Interviewer: A tyrosine sits on a strand of our target, a DUF1036 domain-containing protein from Hyphomicrobiales, facing the first helix of a 66-residue minibinder.

The target is: MRWLVGAVLAGCVALPGTASAQNSNLNAIRVCNQTSKSISVAKASATGQTEKGKPIFMSQGWYTLAPSECNVLWQAPFVTRYYYVYAESSGSHWSGNYPMCVSDKAFRIADNQCAQGYKRRMFNEIDTRGKSGMFTYNFQGR

The starting binder is: LAQLIANFLKVTFQYNEQKNDLELQLVEGDISDGDRAKTEAAIKALEADYARKKREFRAEAARQLQ

A model of the two together, with the target as the first chain:
């Protein structure tokens, strides 16, 4: 363990494995339930690994939101450009164009093939470029 | 007010991840009945603690807006 770089008083020592932030102005991504129903939210982001030339995504859920409730899904640093969210409730879903794996119960899945009885859901993409502070993604009533 | 909100955002993020970690333990196929009961109790305690922190945040935010 080499913590003996104390002779360099400025924090100029390059640390191995320091990840570059993609957006240093963004502090958090939160989601808000702007519906009158309880919703279940899932999140996903790239793992940094690939399989057959395609990014592997980690999907995680469920984050249950009561009506008008908000939750923070990610905090800085943001090391990738795109983040993905999905929500469903009884009879309704908030979907986009990006397939990710989910499960009926709590999950953390890094498997683009949705093996082992997982289900595929279509997530919405959040592009972090141009965002700052706390970005809010709203699930609106239908 | 800005510092209070920023601190509570961190509390909320930590709560959500801790709760998800506990819920993942419940779905493991080999969890014992005793470990299930302990995990369920931990989730209830975590929910109660977060509800208290949220009430305290709201009260303090109201005081700062006076």
């Amino acid at each position: 363990m080499r913590w003996l770089v104390g002779a360099v008083l400025a924090g100029c020592v390059a640390l191995p494995g320091t990840a570059s932030a993609q957006n240093s102005n963004l502090n958090a991504i939160r989601v808000c339930n702007q519906t009158s129903k309880s919703i279940s939210v899932a999140k996903a982001s790239a793992t940094g690994q690939t399989e057959k030339g395609k990014p592997i995504f980690m999907s995680q859920g469920w984050y249950t939101l009561a009506p008008s409730e908000c939750n923070v899904l990610w905090q800085a640093p943001f090391v990738t450009r795109y983040y993905y969210v999905y929500a469903e409730s009884s009879g309704s879903h908030w979907s986009g164009n990006y397939p990710m794996c989910v499960s009926d119960k709590a999950f953390r899945i890094a498997d683009n093939q949705c093996a082992q009885g997982y289900k595929r859901r279509m997530f919405n993409e959040i592009d972090t470029r141009g965002k700052s502070g706390m970005f809010t993604y709203n699930f609106q009533g239908r | 007010l800005a510092q209070l909100i920023a601190n509570f955002l961190k509390v909320t993020f930590q709560y959500n991840e801790q709760k998800n970690d506990l819920e993942l333990q419940l779905v493991e196929g080999d969890i014992s009945d005793g470990d299930r009961a302990k995990t369920e109790a931990a989730i209830k305690a975590l929910e109660a603690d977060y509800a208290r922190k949220k009430r305290e945040f709201r009260a303090e935010a109201a005081r700062q807006l006076q």

How do they meet?

Designer: That tyrosine, Tyr63, touches binder Asn16, Glu17 and Asn20. On either side, binder Phe13 lies against target residues Val72 to Gln75, and binder Leu24 against Ala106 to Arg108. All structures and outcomes here are computed predictions, plausible but unverified by measurement.

Interviewer: What is the expected outcome of the first step, T12D with N20H?

Designer: Probably much improved binding, so both mutations are kept. Thr12 only grazed the target, whereas Asp12 hydrogen-bonds to its Val72 backbone. His20 trades hydrogen bonds with target Gln60 and Arg108 for one to the Phe107 backbone, keeping another to Gly61. Either mutation could account for the gain.

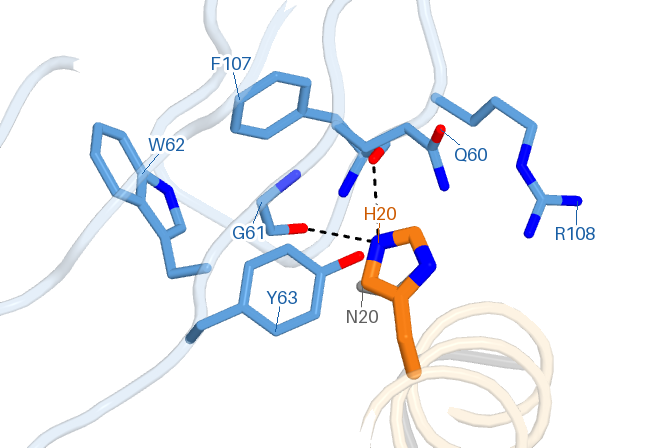
N20H, with the old side chain gray, the new one orange, and target residues including Gly61, Tyr63 and Phe107 blue. Throughout, dashed lines are the polar contacts of just the one model drawn; the text follows the consensus of the predictions, so the two can differ.

Interviewer: Does L9W outperform the best design so far?

Designer: No, they are predicted to perform alike, so Leu9 stays. Tryptophan keeps the contact with target Met134 and adds the target's Asn27 and Gly133, to no evident benefit.

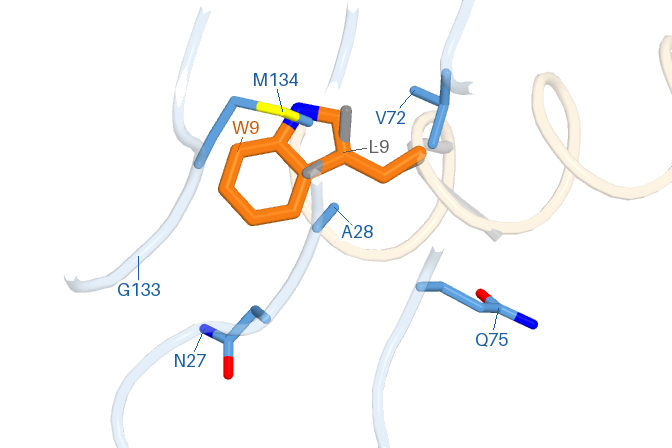
L9W beside target Asn27, Gly133 and Met134.

Interviewer: What's the verdict on D12F?

Designer: Unfavorable: much weaker predicted binding. Phenylalanine rests against target Cys70, Asn71 and Val72 but cannot make aspartate's hydrogen bond. Binder Phe13 and Asn16 also lose packing, suggesting that the ring disturbs its neighbors.

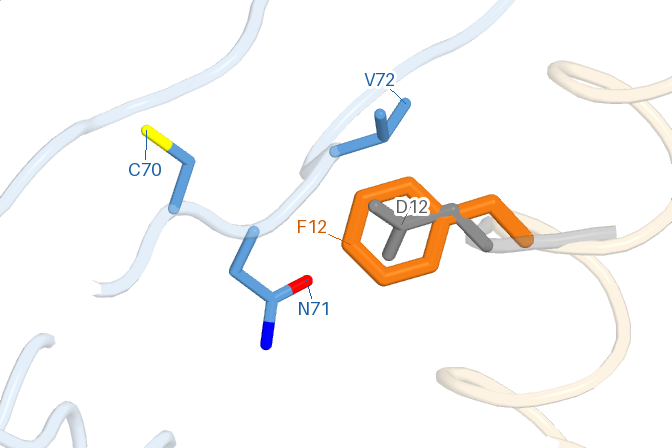
D12F beside target Cys70, Asn71 and Val72.

Interviewer: Might L9Y, D12Q and H20Q together bind more poorly?

Designer: Yes, poorer binding is expected. Tyr9 adds contact with target Val72, and both glutamines preserve the backbone hydrogen bonds. However, Gln20 lacks histidine's packing against target Gln60, Gly61 and Arg108, and binder Asn16 stops packing against Asn71. Those losses may outweigh the additions.

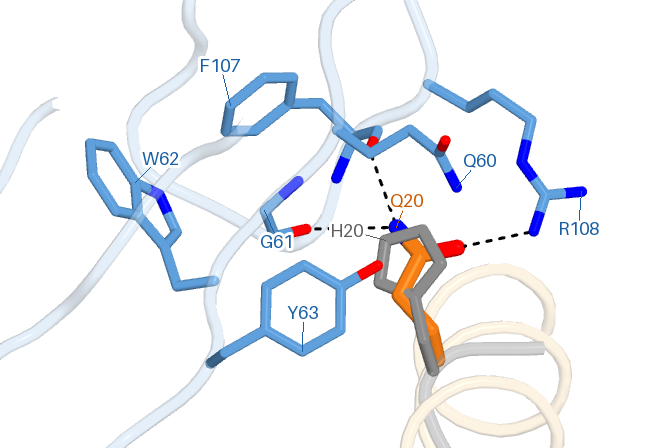
H20Q among target Gln60, Gly61, Tyr63 and Arg108.

Interviewer: What would you expect from D12A, N16H and L24V?

Designer: Expect much weaker binding, likely. Ala12 makes no lasting contact, His16 holds only target Asn71, and the shorter Val24 no longer reaches target Arg108. Both hydrogen bonds to the Val72 backbone disappear, though the blame cannot be divided.

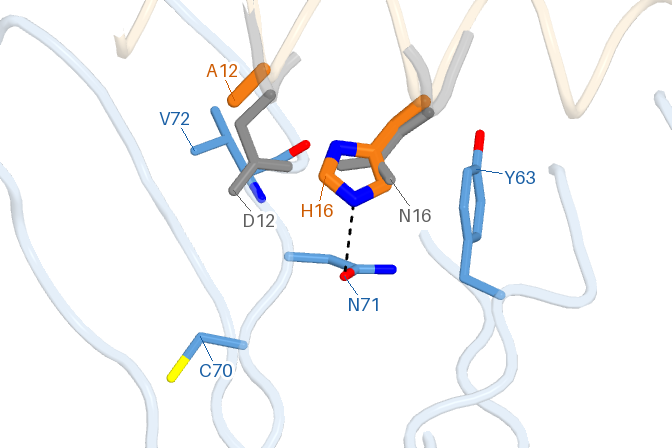
N16H and D12A near target Tyr63, Asn71 and Val72.

Interviewer: What is the expected outcome of D12S with L24S?

Designer: Probably greatly diminished binding. The binder cannot be placed reliably, so there are no new contacts to interpret. Serine may be too short for aspartate's hydrogen bond and too small and polar to replace leucine.

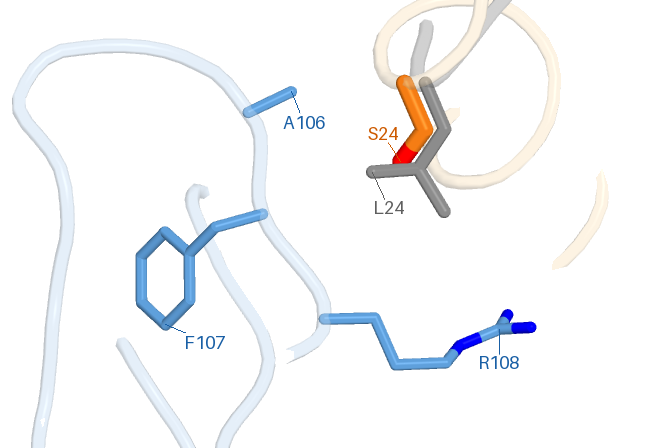
L24S with target Ala106, Phe107 and Arg108.

Interviewer: Does V27L outperform the best design so far?

Designer: No, it is predicted to underperform. Binder Val27 touches Lys105 in a target loop, and leucine touches both Lys105 and Ala106. The contacts don't explain the decline.

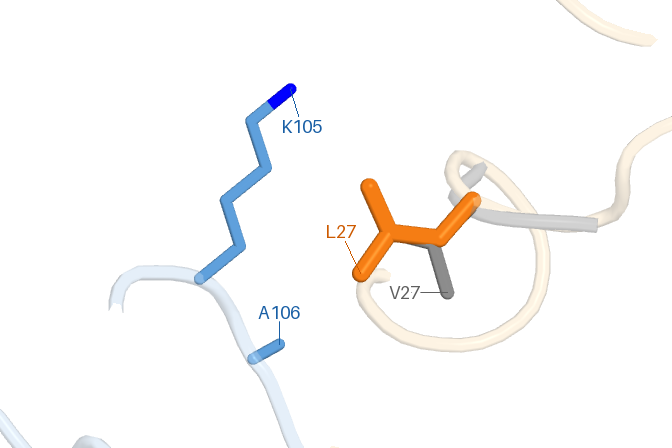
V27L near target Lys105 and Ala106, with the old binder laid onto the new pose.

Interviewer: What's the verdict on K10L, D12N and D33E?

Designer: Favorable: stronger predicted binding, and all three carry forward. Leu10 settles against target Gln75, which lysine only brushed. Asn12 keeps the bond to the target's Val72 backbone, so that bond apparently needs no charge. Glu33, on the binder's second helix, makes no lasting contact, just like Asp33. No single mutation can be credited.

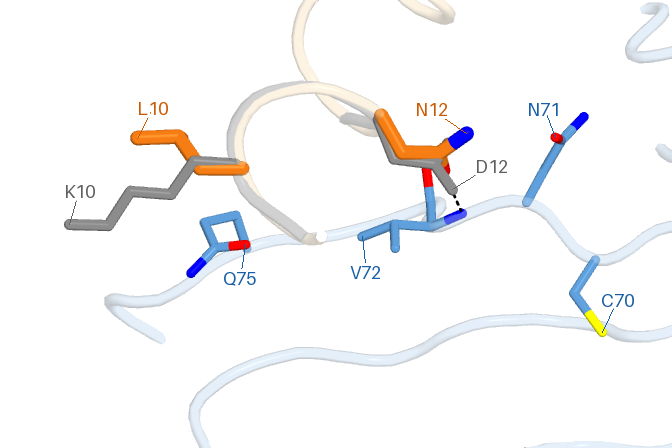
D12N and K10L beside target Asn71, Val72 and Gln75.

Interviewer: Might A2E bind more poorly?

Designer: No; predicted binding is similar, and Ala2 stays. Neither side chain engages the target steadily.

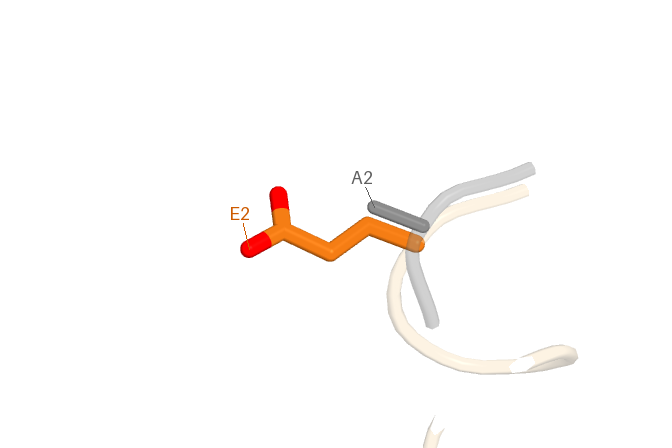
A2E, with no target residue close enough to draw.

Interviewer: What would you expect from E17R with H20M?

Designer: Expect far weaker binding, probably. Glu17 forms a salt bridge with target Lys43 and a hydrogen bond with Tyr63; arginine, positive like the lysine, makes neither. Met20 lies against target Gly61, Trp62 and Tyr63 but loses both of histidine's bonds to the backbone.

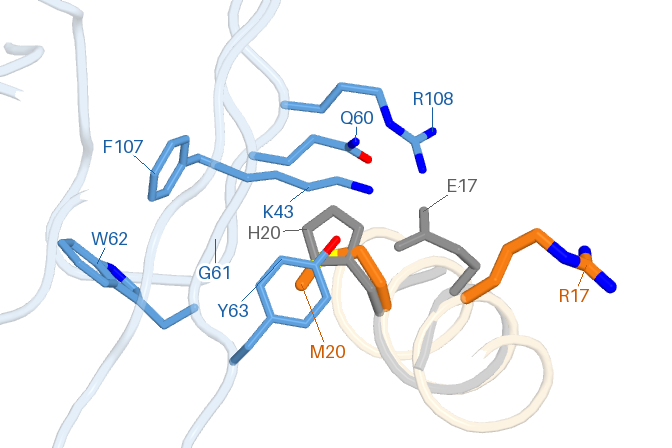
H20M and E17R near target Lys43, Gly61, Tyr63 and Phe107.

Interviewer: What is the expected outcome of F13I, H20I and L24E?

Designer: Probably sharply diminished binding, with no dependable placement on the target. The step removes an aromatic ring, a hydrogen-bonding side chain and a hydrophobic contact at once, and any of them could matter.

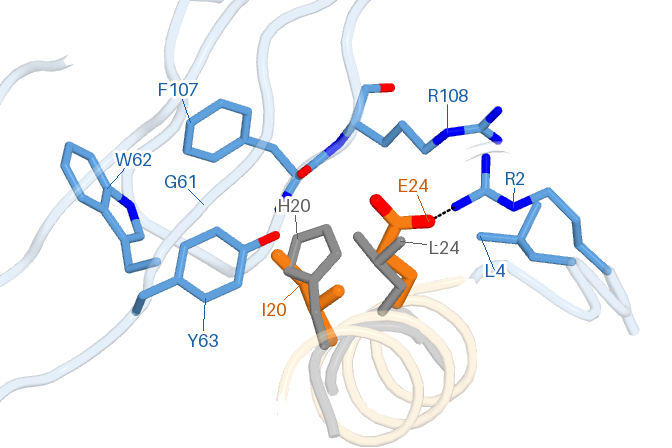
H20I and L24E with target Tyr63, Phe107 and Arg108.

Interviewer: Do E17V, E23Y and L24Q together outperform the best design so far?

Designer: No, they are predicted to underperform badly, and the bound arrangement is uncertain. Binder Glu23 hardly met the target, so the loss of Glu17's salt bridge or Leu24's nonpolar surface seems the likelier cause.

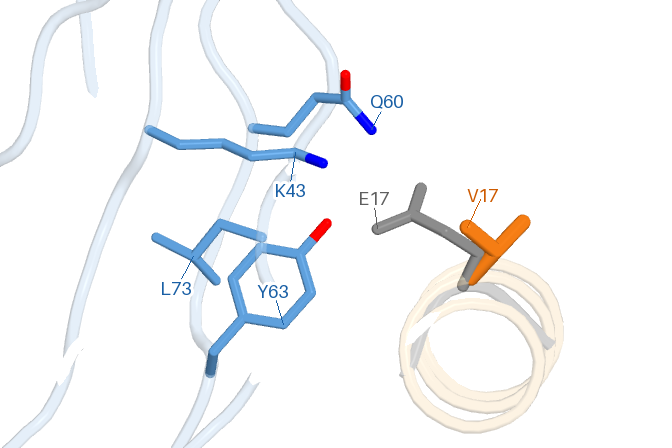
E17V near target Lys43 and Tyr63, with the variant laid onto the earlier design's pose.

Interviewer: What's the verdict on N12Q with H20Q?

Designer: Unfavorable: much weaker modelled binding. Gln12, one carbon longer, bonds to target Cys70 and Asn71 instead of Val72. Gln20 again keeps the backbone bonds and adds one to target Arg108, but packs only against Tyr63. Hydrogen bonding alone seems insufficient without the matching shape.

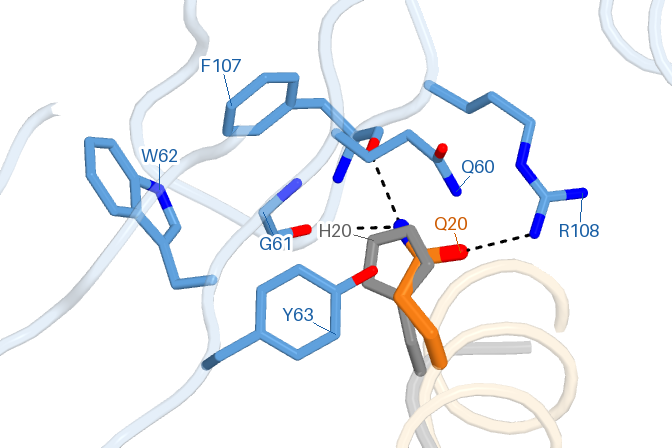
H20Q beside target Gly61, Tyr63, Phe107 and Arg108.

Interviewer: Might L9M with N16S bind more poorly?

Designer: No; similar binding is expected, and neither is adopted. Met9 covers target Val72 and Met134 as leucine does. Ser16 still touches target Tyr63 and bonds to Asn71, perhaps offsetting its lost bond to the Val72 backbone.

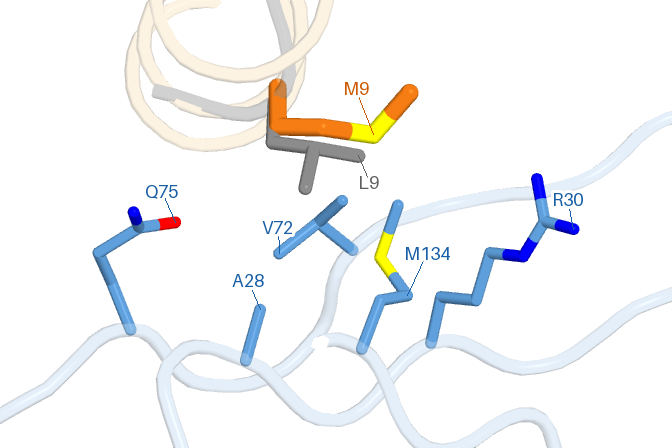
L9M beside target Val72 and Met134.

Interviewer: What would you expect from F13W with E17R?

Designer: Expect weaker binding, likely. The larger Trp13 retains target Val72, Trp74 and Gln75 but loses Leu73, while Arg17 again gives up Lys43 and Tyr63. The tryptophan's own effect cannot be separated out.

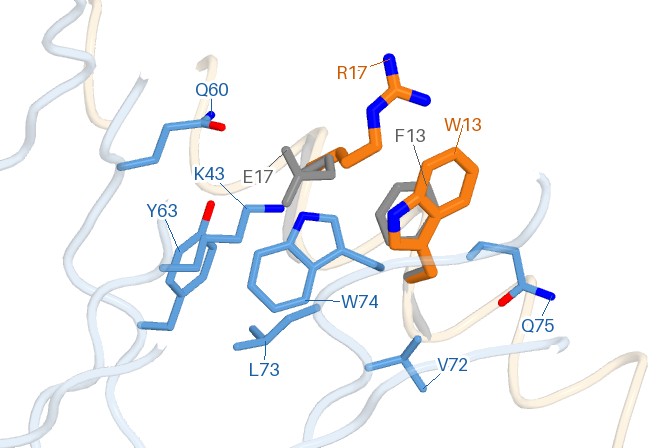
F13W and E17R near target Lys43, Tyr63, Leu73 and Trp74.

Interviewer: What is the expected outcome of L9W on the best design so far?

Designer: Probably improved binding, and it is kept. Trp9 retains leucine's contacts with target Val72 and Met134 and extends to the target's Arg30 and Cys70, although binder Asn12 loses its packing against Val72. Earlier, this mutation reached target Asn27 and Gly133 without benefit. The intervening K10L, D12N and D33E may let the ring settle differently.

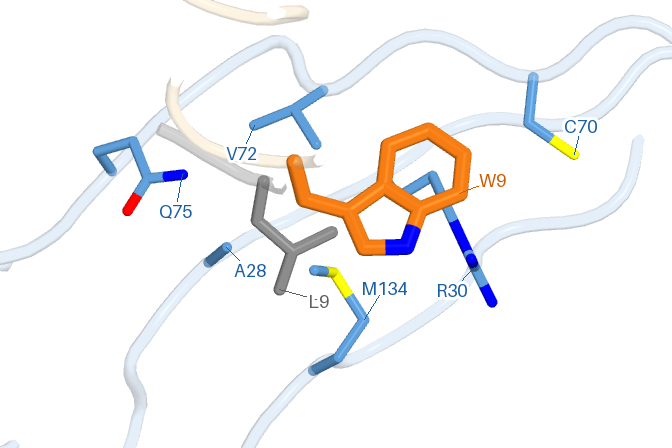
L9W among target Arg30, Cys70, Val72 and Met134.

Interviewer: Which design comes out best overall?

Designer: That one, carrying L9W, K10L, T12N, N20H and D33E. Its interface is confidently modelled, and it is predicted to bind far better than the start.

Its sequence is: LAQLIANFWLVNFQYNEQKHDLELQLVEGDISEGDRAKTEAAIKALEADYARKKREFRAEAARQLQ

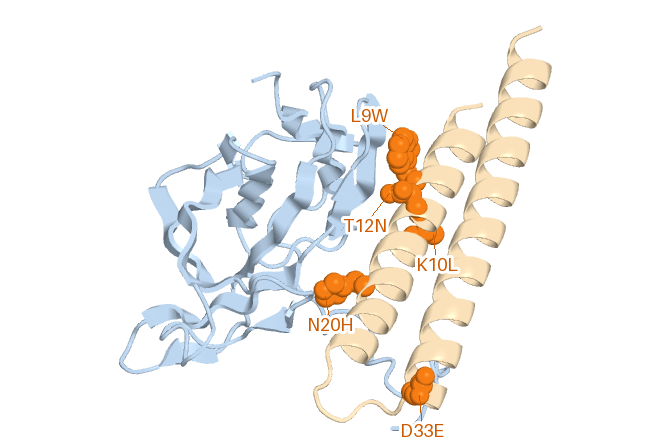
The final complex, with the target pale blue, the binder pale orange and side chains that differ from the start as orange spheres.

Interviewer: So what does this target want from a binder?

Designer: The predictions favor one helix with a polar middle between two hydrophobic patches. At one end, binder Trp9, Leu10 and Phe13 cover the target strands around Val72, Gln75 and Met134. At the other, binder Leu24 and Val27 cover Lys105 to Arg108.

In between, they favor a short hydrogen-bonding side chain, asparagine or aspartate, at binder position 12, a small polar one at 16, and histidine at 20 to pack while bridging the target's Gly61 and Phe107 backbones. Binder Glu17 and Asp21 pair with target Lys43 and Arg108, though Asp21 is never varied.

They disfavor phenylalanine at 12 and leucine at 27. On the less direct evidence of combined mutations, they also disfavor glutamine at 12, losing the acid at 17, replacing His20, and making position 24 smaller or polar.